# Fitting a minibinder to nitrile hydratase subunit beta

The surface in question, on bacterial nitrile hydratase subunit beta, is largely helical. Leucines and other nonpolar side chains run along it, with charged residues and short loops at the margins. A 94-residue helical minibinder covered this patch.

Target sequence: MSAPPGQEPDDTDASERNAERAELHFLAALTDELMRALLTSGVLTQAQLNEIEAETAKKIGSIPRAW

Starting binder sequence: SAELKRLLKEMIALLEEDAKDYPKISKFIKELKKEVDGASLKTLIAIVIEQILIAQELMSSGKPLKSPKAVVGAIRRLMAQVNKIIREDQAANN

This is the structural model for those sequences.
């Protein structure tokens, strides 16, 4: 895996952010697997899952995201 | 189940610390925390999903988490417990 040369002056912070982003991607993949298992098993319907996602987005608001 | 509730409480405590600067997220976490002890299994699974979504939002915020590995580890344990429950439910339906 090649890393970009010339990391930001705060190397420790940049490395931590890169590791955090990698863990976020890994977590997203695991979450997708869980969501599919819940839907396939019938524990949740698609409508229930959509409601959970919509309610969560509403409750937590927009955390620094593009408008 | 008791184990799912215990794991959820651990994850909630981790996310509460990272959510201190986000009033809406902090409020929602506190609401969910209150629901855990009295929750049905289906409600607990919904809370697991909501906590995972909160974690994803916090991790994508640009502000570093205090301990991102602890958060991911807690999520992995929660997912393992939920998957165990799903497997048990699927076996009962066969």
């Amino acid at each position: 895996m090649s890393a970009p040369p010339g990391q930001e002056p705060d190397d420790t912070d940049a490395s931590e952010r890169n590791a955090e982003r990698a863990e976020l991607h890994f977590l997203a993949a695991l979450t997708d697997e869980l969501m599919r298992a819940l839907l396939t098993s019938g524990v949740l319907t698609q409508a229930q899952l959509n409601e959970i996602e919509a309610e969560t987005a509403k409750k937590i608001g927009s955390i620094p995201r593009a408008w | 189940s008791a184990e799912l509730k215990r794991l959820l409480k651990e994850m909630i405590a981790l996310l509460e610390e990272d959510a201190k600067d986000y009033p809406k997220i902090s409020k929602f976490i506190k609401e969910l925390k209150k629901e855990v002890d009295g929750a049905s299994l289906k409600t607990l699974i919904a809370i697991v999903i909501e906590q995972i979504l909160i974690a994803q939002e916090l991790m994508s915020s640009g502000k570093p988490l205090k301990s991102p590995k602890a958060v991911v580890g807690a999520i992995r344990r929660l997912m393992a417990q939920v998957n165990k429950i799903i497997r048990e439910d699927q076996a009962a339906n066969n």

Structures and outcomes alike were computed, not measured, with each variant judged by its predicted interface. Each was built on and compared with the baseline, the best design so far, and its edits were carried forward only if it became the new baseline.

## P64I and K69N

Binder Pro64 and Lys69 only grazed target Glu20 and Glu23, respectively. Given P64I and K69N, the model expected diminished binding. Both replacements stayed just as peripheral, so the contacts did not explain the drop.

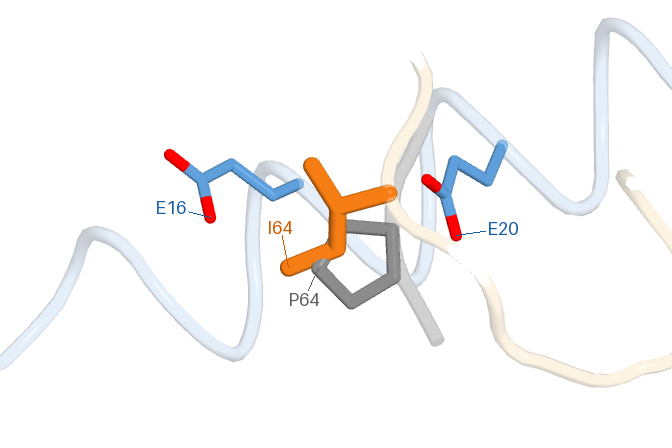
P64I near target Glu16 and Glu20, with the old side chain gray, the new one orange and target residues blue. Throughout, dashed lines are the polar contacts of just the one model drawn; some don't hold up in repeat predictions, and the text doesn't count them.

## K24R, Q56E and E57D

Binder Lys24 brushed target Lys59 and Ile60. Binder Gln56 lay against target Leu24 and Leu27 and hydrogen-bonded to Thr31, while binder Glu57 met target Ile60 and Ile63. The predicted call on K24R, Q56E and E57D: binding about the same.

Glu56 kept little contact and Asp57 lost target Ile63, but Arg24 hydrogen-bonded to the target backbone at Lys58 and Lys59, perhaps compensating. The baseline stood.

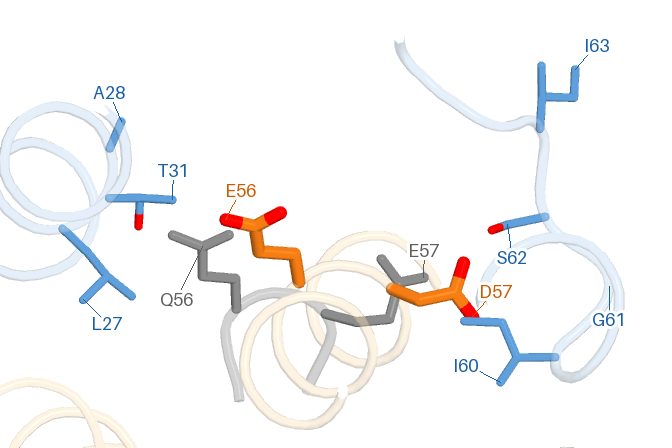
Q56E and E57D near target Leu27, Thr31, Ile60 and Ile63.

## I45V and Q90E

Binder Ile45 rested on target Leu38, and binder Gln90 on target Ser41. With I45V and Q90E applied, predicted binding went down. Valine still reached Leu38, while glutamate only skimmed Ser41. Thinner packing at either spot may have been responsible.

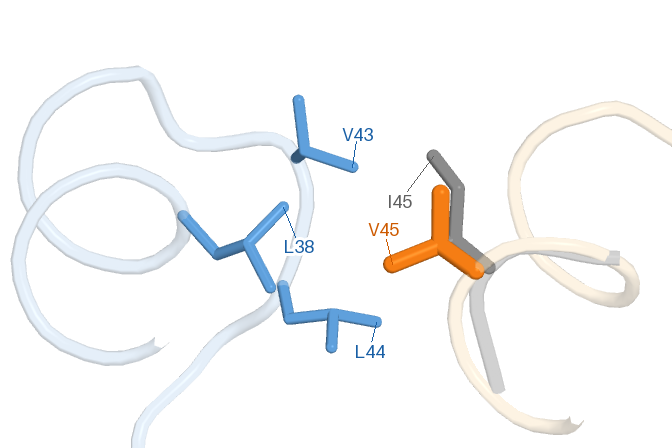
I45V near target Leu38, Val43 and Leu44.

## I25V and F28M

The binder was altered by I25V and F28M, where Ile25 had touched target Ile60, and Phe28 target Thr56 and Lys59. Its modelled grip loosened. Those partners remained and methionine added Ile60, though binder Gln90 left target Ser41. The bulkier originals possibly fitted more snugly.

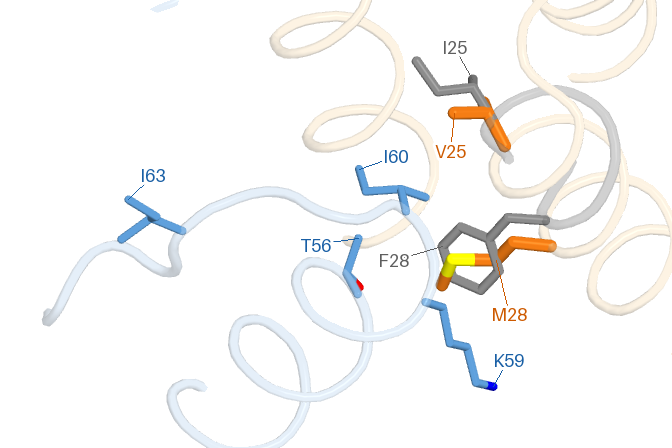
F28M and I25V near target Thr56, Lys59 and Ile60.

## E31Q, I49T and L53V

Binder Glu31 formed a salt bridge with target Lys59. Binder Ile49 nestled among target Met35, Leu38, Leu49 and Ile52, and binder Leu53 met target Glu53 and Thr56. Swapping in E31Q, I49T and L53V left a far weaker predicted binder.

The model could not place this variant reliably. Plausibly, removing a charge pair while shrinking central nonpolar side chains cost too much.

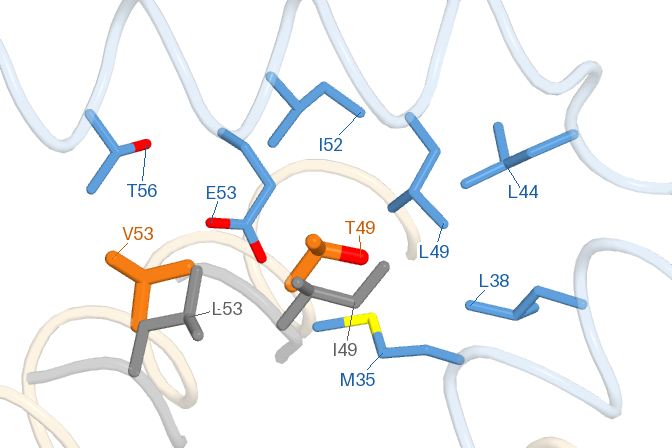
I49T and L53V near target Met35, Leu38, Ile52 and Thr56.

## E50Q, R76K and M79T

Binder Glu50 touched target Ile52, close to the target's similarly charged Glu55. Binder Arg76 lay on target Phe26, and binder Met79 on target Leu30 and Leu34. Modelling suggested that, upon E50Q, R76K and M79T, the binder gained affinity. This became the baseline.

The replacements kept their packing partners. Neutral glutamine may have relieved repulsion from Glu55, but no variant isolated that edit.

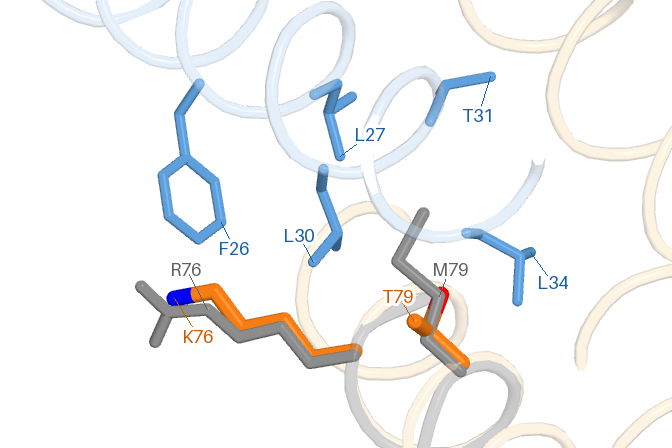
M79T and R76K near target Phe26, Leu30 and Leu34.

## F28G, I45M and I54L

Binder Phe28 covered target Thr56 and Lys59, binder Ile45 met target Leu38, and binder Ile54 grazed target Thr56 and Ile60. Given F28G, I45M and I54L, the model expected greatly diminished binding.

Methionine kept Leu38 and leucine settled against Ile60, but glycine scarcely reached Lys59. Losing the ring probably left a gap, and glycine also tends to destabilize helices.

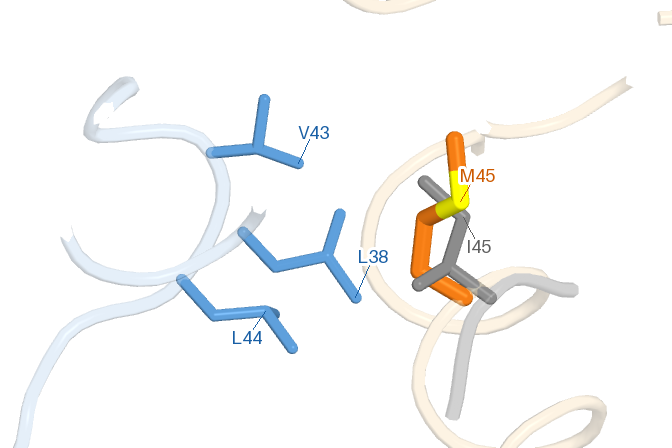
I45M near target Leu38, Val43 and Leu44.

## I52L and D89L

Binder Ile52 sat against target Thr31, while binder Asp89 had no lasting target partner. The predicted call on I52L and D89L: enhanced binding, and a new baseline.

Leu52 kept target Thr31 and Leu89 just brushed target Val43. Binder Leu53 gained target Met35, and binder Gln56 target Ala28, so the benefit may have come from neighbors repacking.

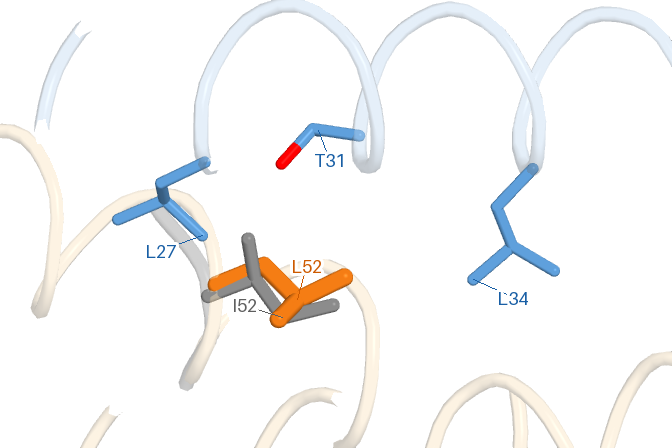
I52L near target Leu27, Thr31 and Leu34.

## I49V and Q56R

Binder Ile49 touched target Leu38 and Ile52, and binder Gln56 met target Leu24, Leu27, Ala28 and Thr31. With I49V and Q56R applied, predicted binding fell.

Valine traded Leu38 for target Met35. Arginine kept Thr31 and formed a salt bridge with target Asp32, but approached the target's positive Arg65. Repulsion and lost nonpolar contact may have outweighed the bridge.

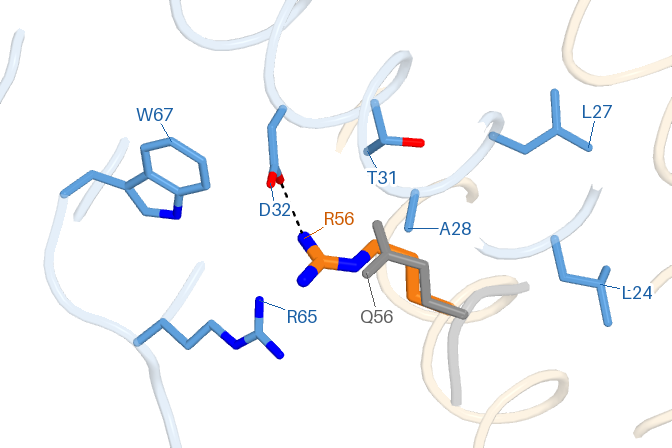
Q56R near target Thr31, Asp32 and Arg65.

## L52A, Q56I and I75A

The binder was altered by L52A, Q56I and I75A. Its Leu52 had touched target Thr31, its Gln56 target Leu24, Leu27, Ala28 and Thr31, and its Ile75 target Leu27. The modelled grip tightened, making this the baseline.

Ile56 kept glutamine's partners, replacing the Thr31 hydrogen bond with packing. Ala52 still met target Thr31, while Ala75 only grazed target Leu27 and Leu30. Isoleucine likely suited this greasy patch, and the alanines may have made room.

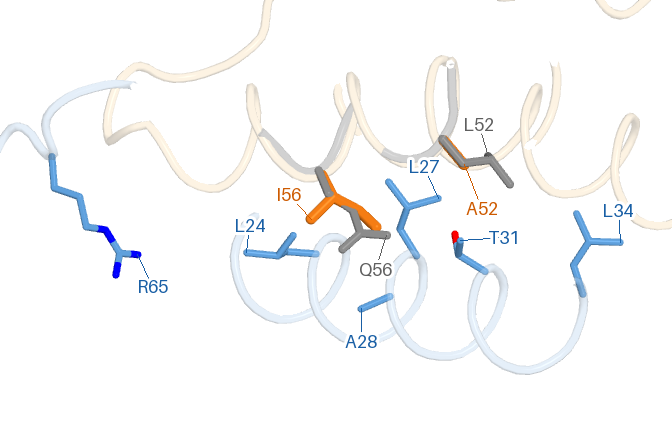
Q56I and L52A near target Leu24, Leu27, Ala28 and Thr31.

## L8K, Y22N and I56Q

Binder Leu8 had no regular target contact, binder Tyr22 leaned on target Ile63, and binder Ile56 filled the patch just described. Swapping in L8K, Y22N and I56Q left a much weaker predicted binder.

Glutamine regained its hydrogen bond but lost target Leu24 and Leu27. Binder positions 22, 25 and 57 all released target Ile63. Both losses probably hurt, and lysine might have disturbed the binder's fold.

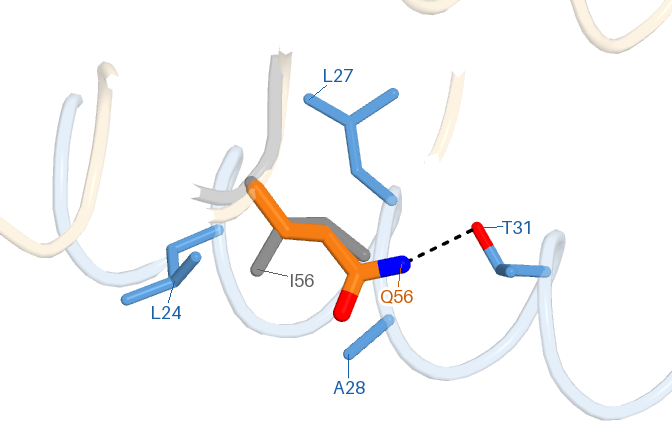
I56Q near target Leu24, Leu27, Ala28 and Thr31.

## K24L, I45V and M59I

Binder Lys24 skimmed target Lys59 and Ile60, binder Ile45 met target Leu38, and binder Met59 spanned target Glu23 and Leu24. Modelling suggested that, upon K24L, I45V and M59I, affinity dropped sharply.

Leucine stayed marginal, valine kept Leu38, and isoleucine lost Glu23. Binder Tyr22, Ile25 and Glu57 slipped off target Ile63, suggesting a wider shift in fit.

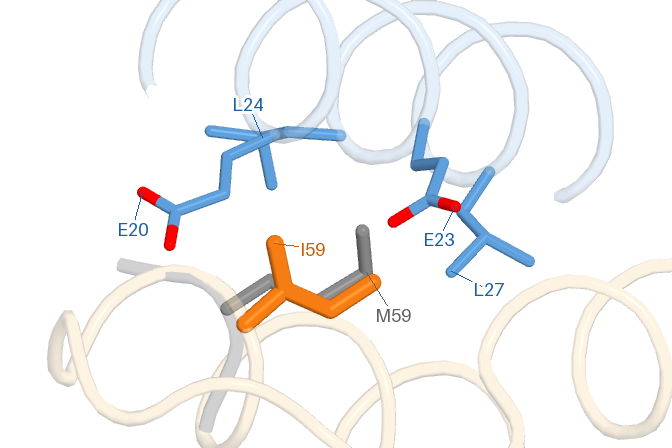
M59I near target Glu23, Leu24 and Leu27.

## I56R and K69S

Binder Ile56 covered target Leu24, Leu27, Ala28 and Thr31, and binder Lys69 by now formed a salt bridge with target Glu23. Given I56R and K69S, the model expected reduced binding.

Arginine retained only Leu27 and Ala28, and serine gave up the bridge. Either change could have accounted for the decline.

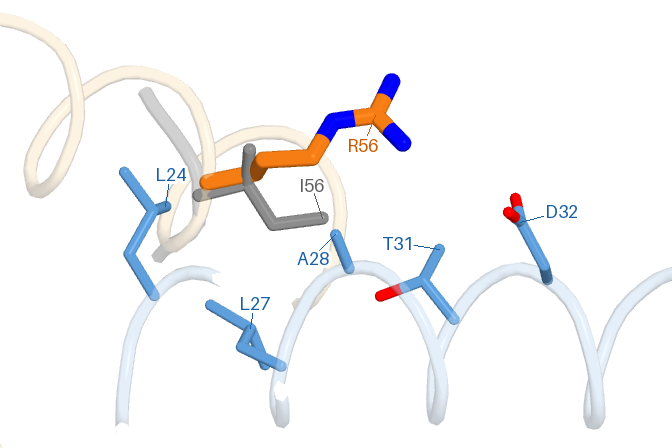
I56R near target Leu24, Leu27, Ala28 and Asp32.

## V48M, I56Y and V72R

Binder Val48 brushed target Leu34, binder Ile56 occupied its patch beside target Thr31, and binder Val72 touched target Glu23 and Phe26. The predicted call on V48M, I56Y and V72R: greatly reduced binding.

Methionine pressed against Leu34 and arginine formed a salt bridge with Glu23, but tyrosine lost Thr31. The added bulk may have prevented a close fit.

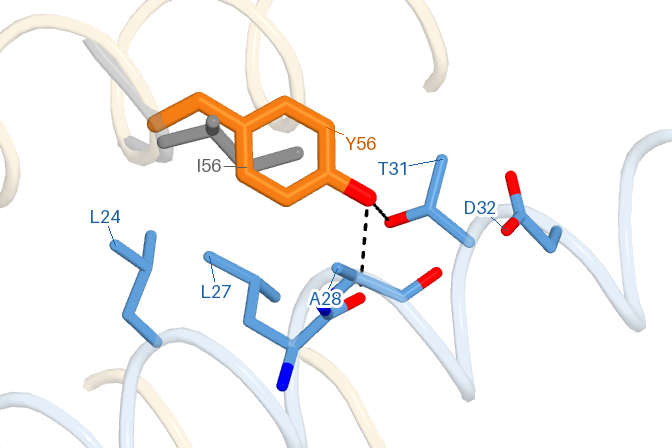
I56Y near target Leu24, Leu27, Ala28 and Thr31.

## I25V, I56L and A75I

Binder Ile25 touched target Ile60 and Ile63, binder Ile56 reached from target Leu24 to Thr31, and binder Ala75 grazed target Leu27 and Leu30. With I25V, I56L and A75I applied, predicted binding declined.

Ile75 made fuller contact, but valine lost Ile63 and leucine lost Leu24. Side-chain shape seemed to matter alongside greasiness.

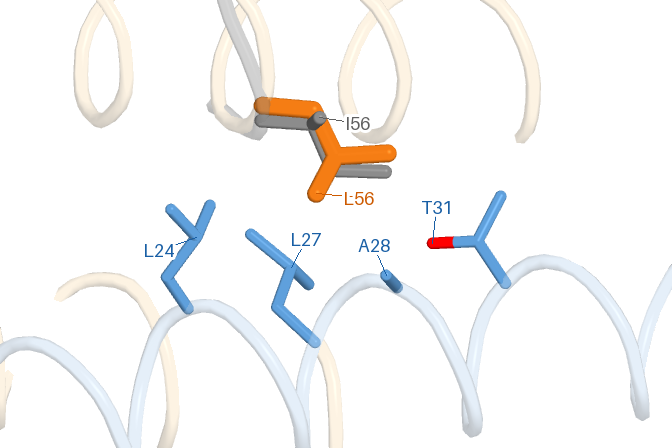
I56L near target Leu24, Leu27, Ala28 and Thr31.

## E31K and P68A

The binder was altered by E31K and P68A, where Glu31 had paired with target Lys59 and Pro68 had rested on target Glu20. Its modelled grip weakened. Neither replacement held a steady contact, so the broken salt bridge, the lost packing or both probably contributed.

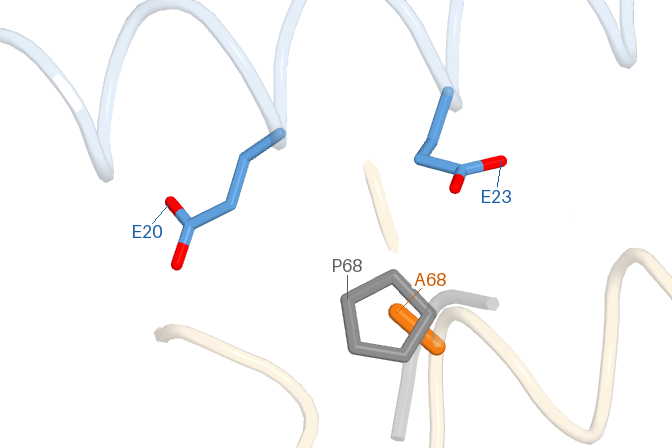
P68A near target Glu20 and Glu23.

## What this target wants

The best design was the baseline set by L52A, Q56I and I75A, predicted to bind far better than the start. Altogether it carried E50Q, I52A, Q56I, I75A, R76K, M79T and D89L.

Final binder sequence: SAELKRLLKEMIALLEEDAKDYPKISKFIKELKKEVDGASLKTLIAIVIQQALIAIELMSSGKPLKSPKAVVGAAKRLTAQVNKIIRELQAANN

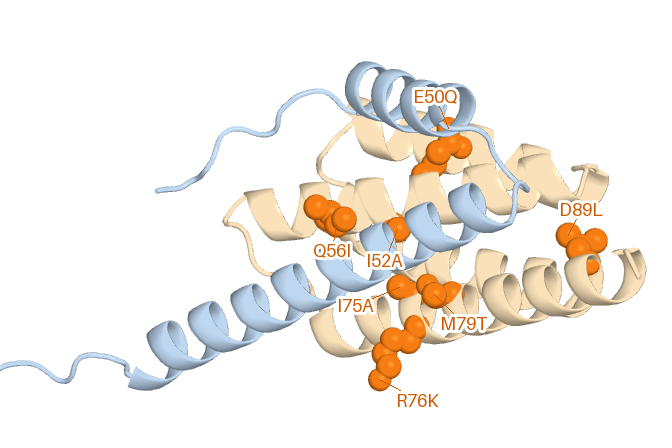
The final complex, with the target pale blue, the binder pale orange and side chains that differ from the start as orange spheres.

Because edits came in groups, preferences at single positions remain inferences. The predictions favored a nonpolar core on the binder's third helix: Ile45 and Ile49 around target Leu38, Leu53 against target Thr56, and Ile56 across target Leu24, Leu27, Ala28 and Thr31. Small side chains sufficed at binder positions 52, 75 and 79.

On the flanks, they favored the binder's bulky Tyr22, Ile25 and Phe28 around target Ile60 and Ile63. They also favored compatible charges: binder Glu31 opposite target Lys59, binder Lys69 opposite target Glu23, and a neutral binder Gln50 near target Glu55.

They disfavored variants that shrank binder positions 25, 28, 45 or 49, broke those salt bridges, or replaced binder Ile56, even with leucine. A new salt bridge alone did not rescue a variant that gave up close packing.